The starting design was a 64-residue minibinder with three helices, modelled against the bacterial GTPase ArgK. Its third helix lay along a largely nonpolar stretch of the target, while the other two helices and the C-terminal tail added contacts around it.

Target sequence: MPVSSELIEKLRSSDKKTLAKVLTKVENEEEGSEEILKEIFKFTGNAHRIGITGPPGAGKSTLTNNLIKLMTEKGFKVGVIAVDPTSPFTGGALLGDRIRMQDSGMLENVFIRSMATRGSLGGLCKNVVEACDVLDASGKDFILIETVGVGQSELDIAQTADTTIVVLVPESGDSVQAMKAGLMEIADIFVLNKSDREGADAVAATIKNIIHLKPPSKDGWVINVIKTTGSQNKGTDLLFDEIISHKNHLRESGFLKEKRKEHLKNKIVDLVSGKLEVNFWNEKRKEDLKKNLNDMLERKNDPYSYTETLLSR

Starting design: MSWREFFRDRRYRRRFLRQARRLRRQARRLSGPGRELALFLLDLFADYARRARRSRRRRYLDDI

Folding the sequences together gives this model.
Amino acid sequence: MPVSSELIEKLRSSDKKTLAKVLTKVENEEEGSEEILKEIFKFTGNAHRIGITGPPGAGKSTLTNNLIKLMTEKGFKVGVIAVDPTSPFTGGALLGDRIRMQDSGMLENVFIRSMATRGSLGGLCKNVVEACDVLDASGKDFILIETVGVGQSELDIAQTADTTIVVLVPESGDSVQAMKAGLMEIADIFVLNKSDREGADAVAATIKNIIHLKPPSKDGWVINVIKTTGSQNKGTDLLFDEIISHKNHLRESGFLKEKRKEHLKNKIVDLVSGKLEVNFWNEKRKEDLKKNLNDMLERKNDPYSYTETLLSR
Amino acid sequence: MSWREFFRDRRYRRRFLRQARRLRRQARRLSGPGRELALFLLDLFADYARRARRSRRRRYLDDI
Repeated sequence: MPVSSELIEKLRSSDKKTLAKVLTKVENEEEGSEEILKEIFKFTGNAHRIGITGPPGAGKSTLTNNLIKLMTEKGFKVGVIAVDPTSPFTGGALLGDRIRMQDSGMLENVFIRSMATRGSLGGLCKNVVEACDVLDASGKDFILIETVGVGQSELDIAQTADTTIVVLVPESGDSVQAMKAGLMEIADIFVLNKSDREGADAVAATIKNIIHLKPPSKDGWVINVIKTTGSQNKGTDLLFDEIISHKNHLRESGFLKEKRKEHLKNKIVDLVSGKLEVNFWNEKRKEDLKKNLNDMLERKNDPYSYTETLLSR
Repeated sequence: MSWREFFRDRRYRRRFLRQARRLRRQARRLSGPGRELALFLLDLFADYARRARRSRRRRYLDDI
């Protein structure tokens, strides 16, 4: 069946069976998923989207669990997308184990989905961005997007998140291999986790001094460094307060609208690029490429000249 | 202004790198594992400053 009003009504009421079904359709790009995405878009825009990223070993999942607990204790409805790079056989199950909530009422306010990071080159999975739209339309108050700290998908989290949190730890060894300079550009909040050690205040001050060498962005937001000890659930309330402060800042300054315009522009550019690529590589052009590869391997033609010929047809 | 926009200006970039060197000297006097993190972050930002460039795709879309 095409998109029914009953499906949309169940989705908008956060029916967990319907959410799971729709998210699977979106993740798999199944027939009908685009029609659902078109129909629900008018119901999006209400959830605050929070990206949580940082190097492996920073304690992101413990911090995410602590945030989920705090948000649900306050009565908020929370959607969570964990980007899992590796296992087609263990989706969802690892997320359940990461939530240490035994109160069934709190669990009713949380929906958690793991999704693969497989997507376009150098980007967050298209399906993760669309999954955020589904959760948003379902009436979530917050959507948390946790990366697993590998690959290059962290830079694309800023293409859908309203607030991006970069989690750091005092230990430098593991951080060096996983860090990309672009993470520093996308951060709205830094968290220095594992801050129970002597000297953490001086490190946080150093990080603030680095960040404040440039003037604030156009929105006037001054980036703060929040100290946490995730294993002891210390500082989570301060982090939540900073998230709310950033949310209120964006809304009061009018820059939430500008930020979301940029997200839409990037999404449309990506959708157009994808549709053009599909339309360009019809069966005739695929066959032409196959016929010409050996000539280029033998240096009888070059890929630049071939490409020019292909585009001029 | 984004970090990318900031670092494209040669004068801002040079001033940032001077200040980053000063902060690096200060960070060398820290003790414990936080010292290594502070030094790493300073090096990361300095590397970004030297390598910052605008994507052609993003630049031509700035008009919309």

All structures and outcomes here were computed, and none was tested at the bench. Residue numbers up to 64 are the binder's, and three-digit numbers are the target's.

On helix 3, L37, F40, L41 and F45 met target residues including P170, V176, I207 and M184, and Y48 hydrogen-bonded to E185. Helix 2 leaned on L213, helix 1 set W3 and F6 against K214, and the tail reached K265 and V269.

The first mutant was G34A, at a helix 3 glycine that only grazed P170 and V203. It was predicted to bind more tightly than the start and became the current lead. The new methyl group rested on G199, and alanine probably also steadied the helix.

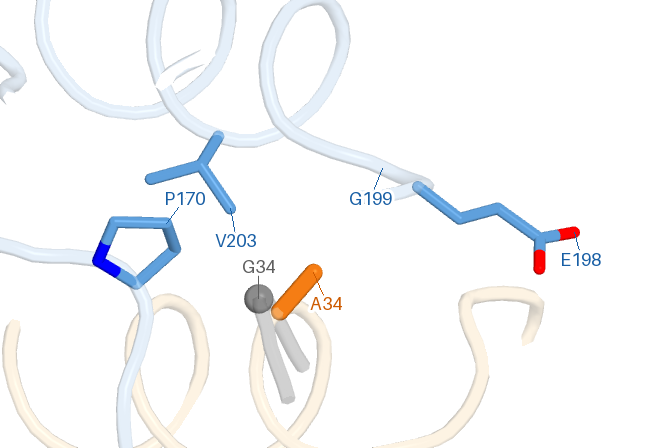
G34A near target P170, G199 and V203, with the old side chain gray, the new one orange and target residues blue. In every panel, a dashed line is a polar contact in that particular model; the text follows the consensus of the predictions, so the two can differ.

R4Y+Y48V+R58A changed a helix 1 arginine that brushed E185, the tyrosine lying against A181 and E185, and a tail arginine with no lasting target contact. These edits were expected to weaken the complex and were dropped. V48 kept only A181, while positions 4 and 58 gained nothing. Losing the hydrogen bond to E185 was a plausible cause, though it was not isolated.

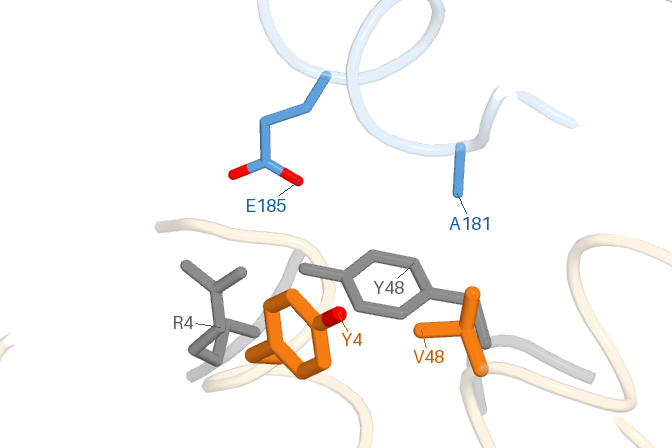
Y48V and R4Y with target A181 and E185.

L37E replaced a helix 3 leucine nestled among P170, V176 and V203. With it in place, modelled binding was far weaker than for the current lead, so leucine stayed. The binder could no longer be placed reliably, probably because burying a carboxylate among nonpolar groups is costly.

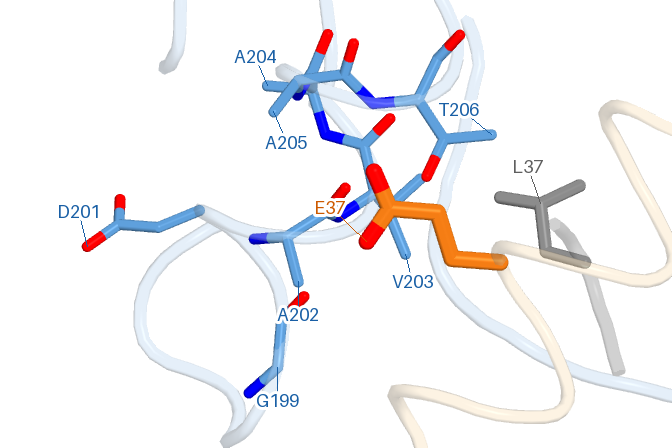
L37E laid onto the earlier design's pose, near target A202, V203 and T206.

R58F put an aromatic ring at the tail position that had no regular partner on the target. The mutant was predicted to lose a great deal of affinity and was discarded. Its placement was uncertain, and the contacts did not explain so large an effect.

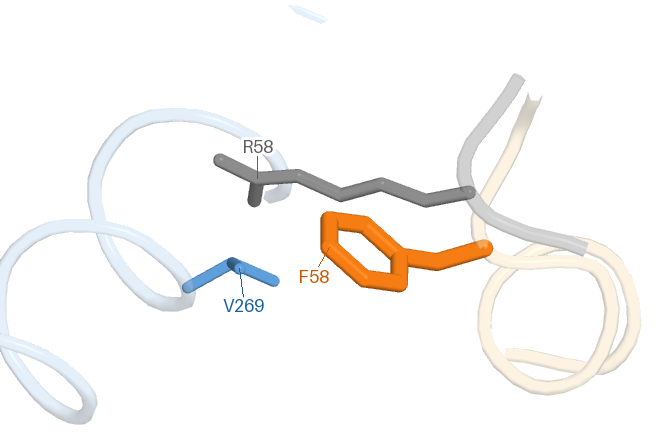
R58F with target V269.

F6M+A34P altered the helix 1 ring resting on K214 and P215, and the alanine against G199. The computed hold on the target loosened, and neither edit was kept. Both new residues retained those partners, and Y12 gained a hydrogen bond to the L213 backbone, but F16 came away from I210 and E36 from S172. Proline may have shifted the start of helix 3, although F6M could also have been responsible.

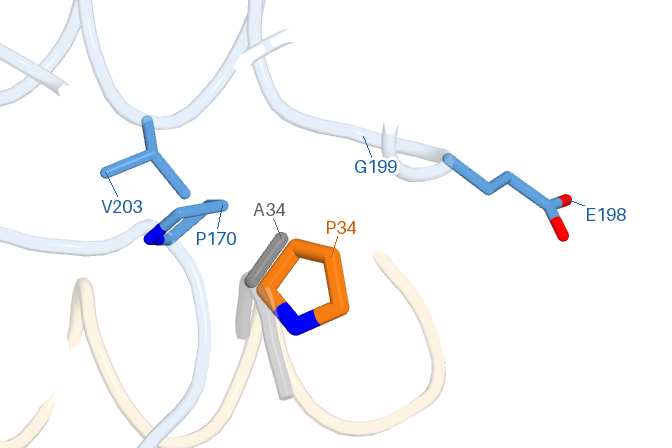
A34P near target P170, G199 and V203.

A38S added a hydroxyl to a helix 3 alanine sitting against T206. Predicted binding improved, and the edit joined G34A in the current lead. S38 stayed against T206 and now hydrogen-bonded to it, which apparently outweighed the loss of contact between L37 and V176. Serine could offer the threonine a polar partner with little extra bulk.

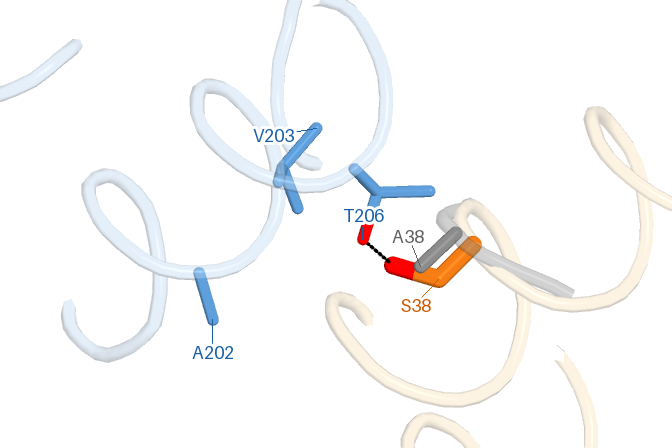
A38S with target A202, V203 and T206.

L41R replaced a leucine in the middle of helix 3 that touched M184 and I207. Set against the current lead, it was predicted to bind far more weakly and was rejected. No dependable binding mode emerged. Those two hydrophobic neighbours presumably offered nothing to compensate for stripping water from a long, charged side chain.

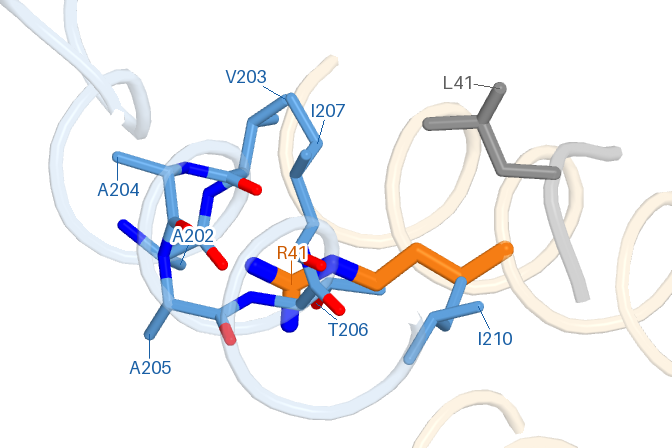
L41R laid onto the earlier design's pose, near target V203, T206, I207 and I210.

F6E+P33N+F40R made three positions polar: F6 on K214 and P215, and, in helix 3, P33 on E171 and F40 across V176, Q177 and M179. The combination was expected to weaken the complex and was not carried forward. New hydrogen bonds linked N33 to S172, R40 to the V176 backbone and Y12 to the L213 backbone. However, E6 kept only P215 and R40 only V176, while M1 lost its backbone hydrogen bond to K214 and L44 left K180. The polar gains seemingly did not repay the lost packing, though no single edit could be blamed.

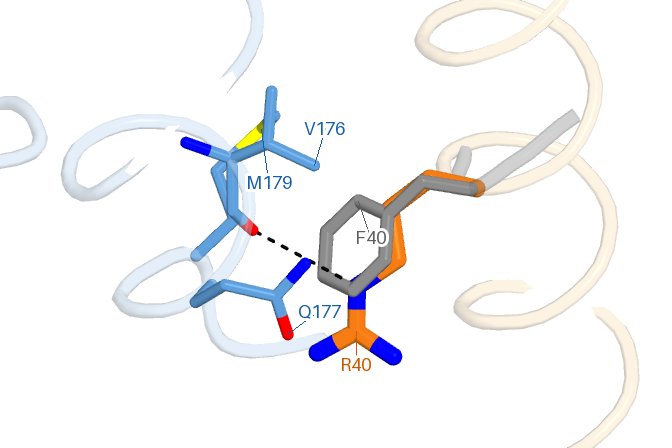
F40R with target V176, Q177 and M179.

P33A changed only the proline beside E171. With alanine there, modelled binding was about the same as for the current lead, which kept its proline. A33 touched E171 too, suggesting that the ring was dispensable.

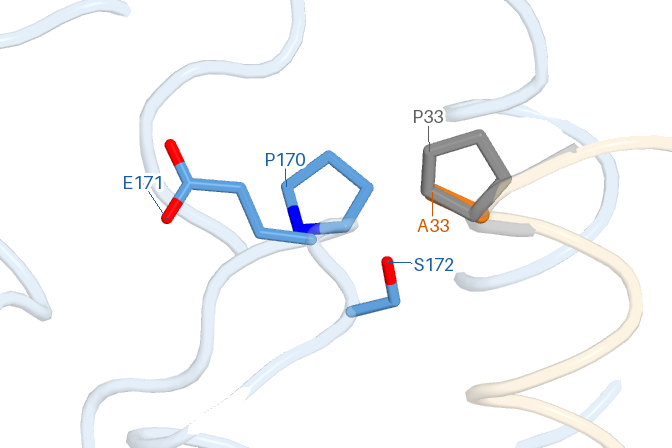
P33A with target P170, E171 and S172.

I64L swapped the C-terminal isoleucine, which leaned on K265, for its isomer. The mutant was predicted to keep roughly the same affinity and was not adopted. Leucine made the same contact, so the branching probably mattered little.

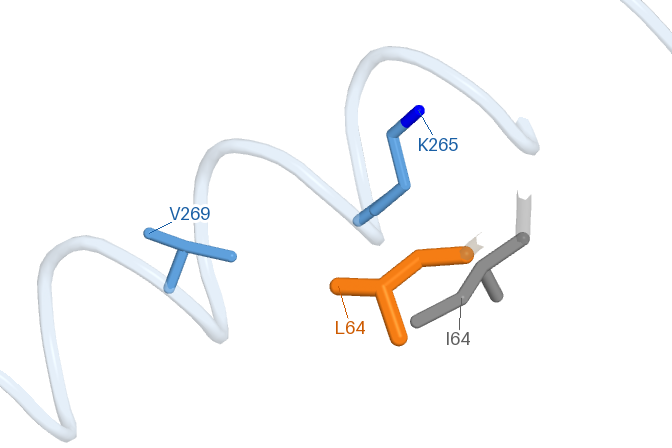
I64L with target K265 and V269.

S2W+S38N+D62M changed the serine bonded to T206 and two loop residues, S2 just reaching K214 and D62 just reaching K265. The computed hold became far looser, and all three edits were dropped. The structure was too uncertain to assign new contacts. Asparagine may have been too large where alanine and serine had fitted, but the loop edits could not be excluded.

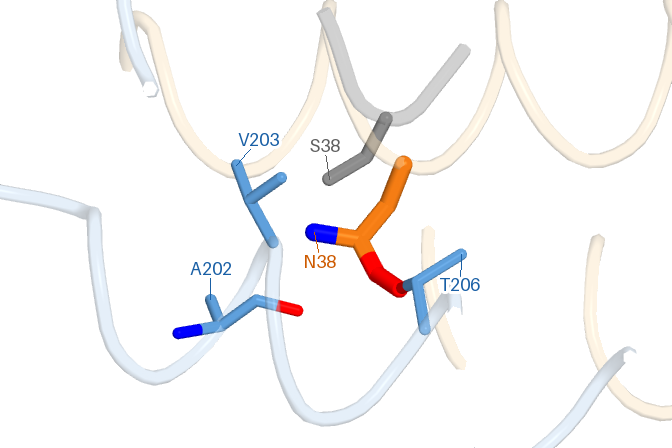
S38N with target A202, V203 and T206.

W3E+E36N replaced the helix 1 tryptophan spanning E185, I211 and K214, and the helix 3 glutamate hydrogen-bonded to S172. Predicted binding deteriorated sharply, and the current lead stood. E3 formed a salt bridge with K214 and a hydrogen bond to the E185 backbone, but no longer reached I211. N36 found no stable partner, M1 lost its bond to K214, and F40 left M179. The new polar contacts were probably poor compensation for the indole, the S172 bond, or both.

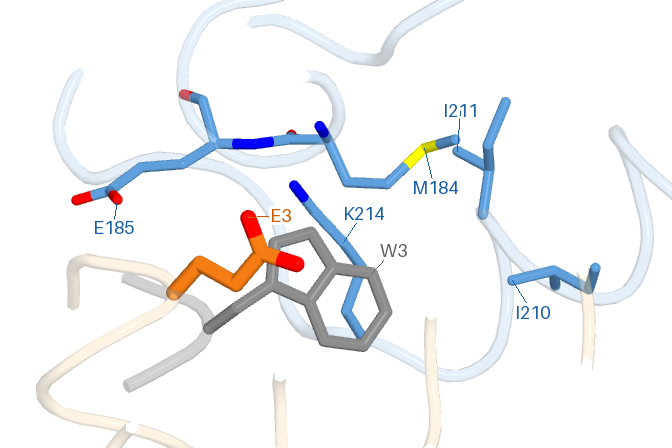
W3E with target M184, E185, I211 and K214.

Q19G+L61Y removed a helix 2 side chain lying on L213 and enlarged the tail residue on V269. This mutant was predicted to bind more tightly and became the current lead. Y61 stayed on V269, and although G19 hardly reached L213, L23 gained contact with I210 and L213. Removing the glutamine may have let helix 2 settle closer, or tyrosine may have covered V269 better; the two were not tried separately.

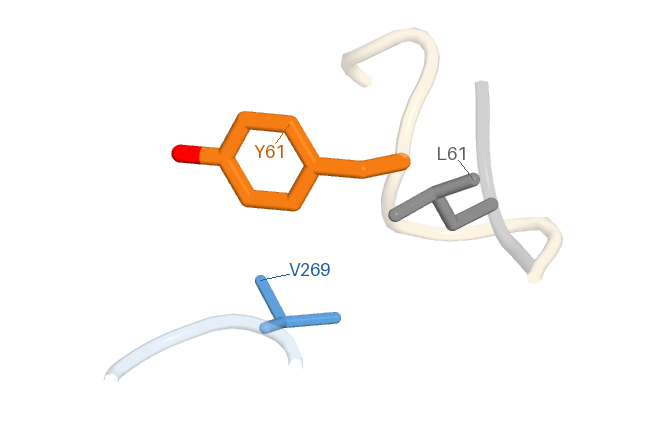
L61Y with target V269.

R4L+A20I+F45M changed the arginine skimming E185, a helix 2 alanine at the edge of L213, and the helix 3 phenylalanine on M184 and I210. The edits were expected to strengthen the complex, and all were kept. L4 remained marginal, but I20 now pressed on L213, and M45 added A181 to the old partners. A larger residue at 20 and a flexible one at 45 plausibly improved the nonpolar fit, though the credit belonged to the set.

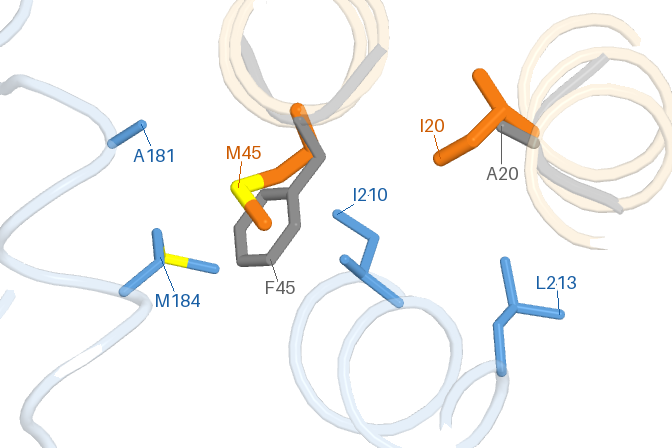
F45M and A20I with target A181, M184, I210 and L213.

The best design overall thus carried R4L+Q19G+A20I+G34A+A38S+F45M+L61Y. It was predicted to bind far better than the start, with a confidently modelled interface.

Final design: MSWLEFFRDRRYRRRFLRGIRRLRRQARRLSGPARELSLFLLDLMADYARRARRSRRRRYYDDI

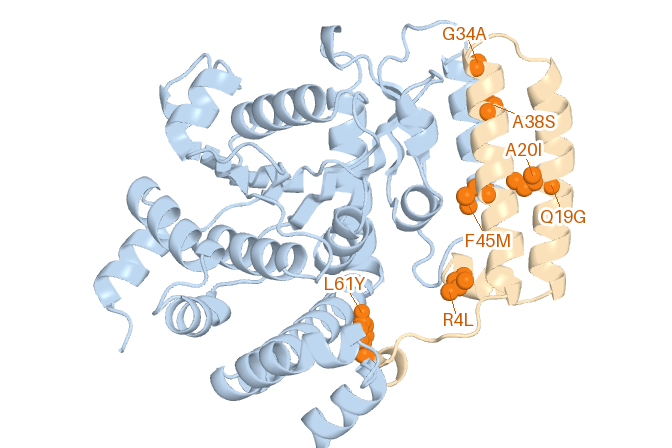
The whole final complex, with the target pale blue, the binder pale orange and side chains that differ from the start as orange spheres.

Taken together, the predictions favored an interface carried by a hydrophobic face of helix 3: L37 on P170, V176 and V203, F40 on V176 and Q177, L41 on M179 and I207, and M45 on A181, M184 and I210. Beside these they favored small residues, alanine at 34 and a serine at 38 that could bond to T206. Less directly, combined edits supported keeping W3 and F6 against K214, E36 by S172 and Y48 bonded to E185, with aliphatic side chains at 20 and 23 covering L213 and tyrosine at 61 on V269. Positions 33 and 64 tolerated modest nonpolar swaps. The clearest things to avoid were charge at 37 or 41 and, for unexplained reasons, phenylalanine at 58. Mutants that traded interface aromatics for charged residues were also disfavored, even when they gained hydrogen bonds or a salt bridge.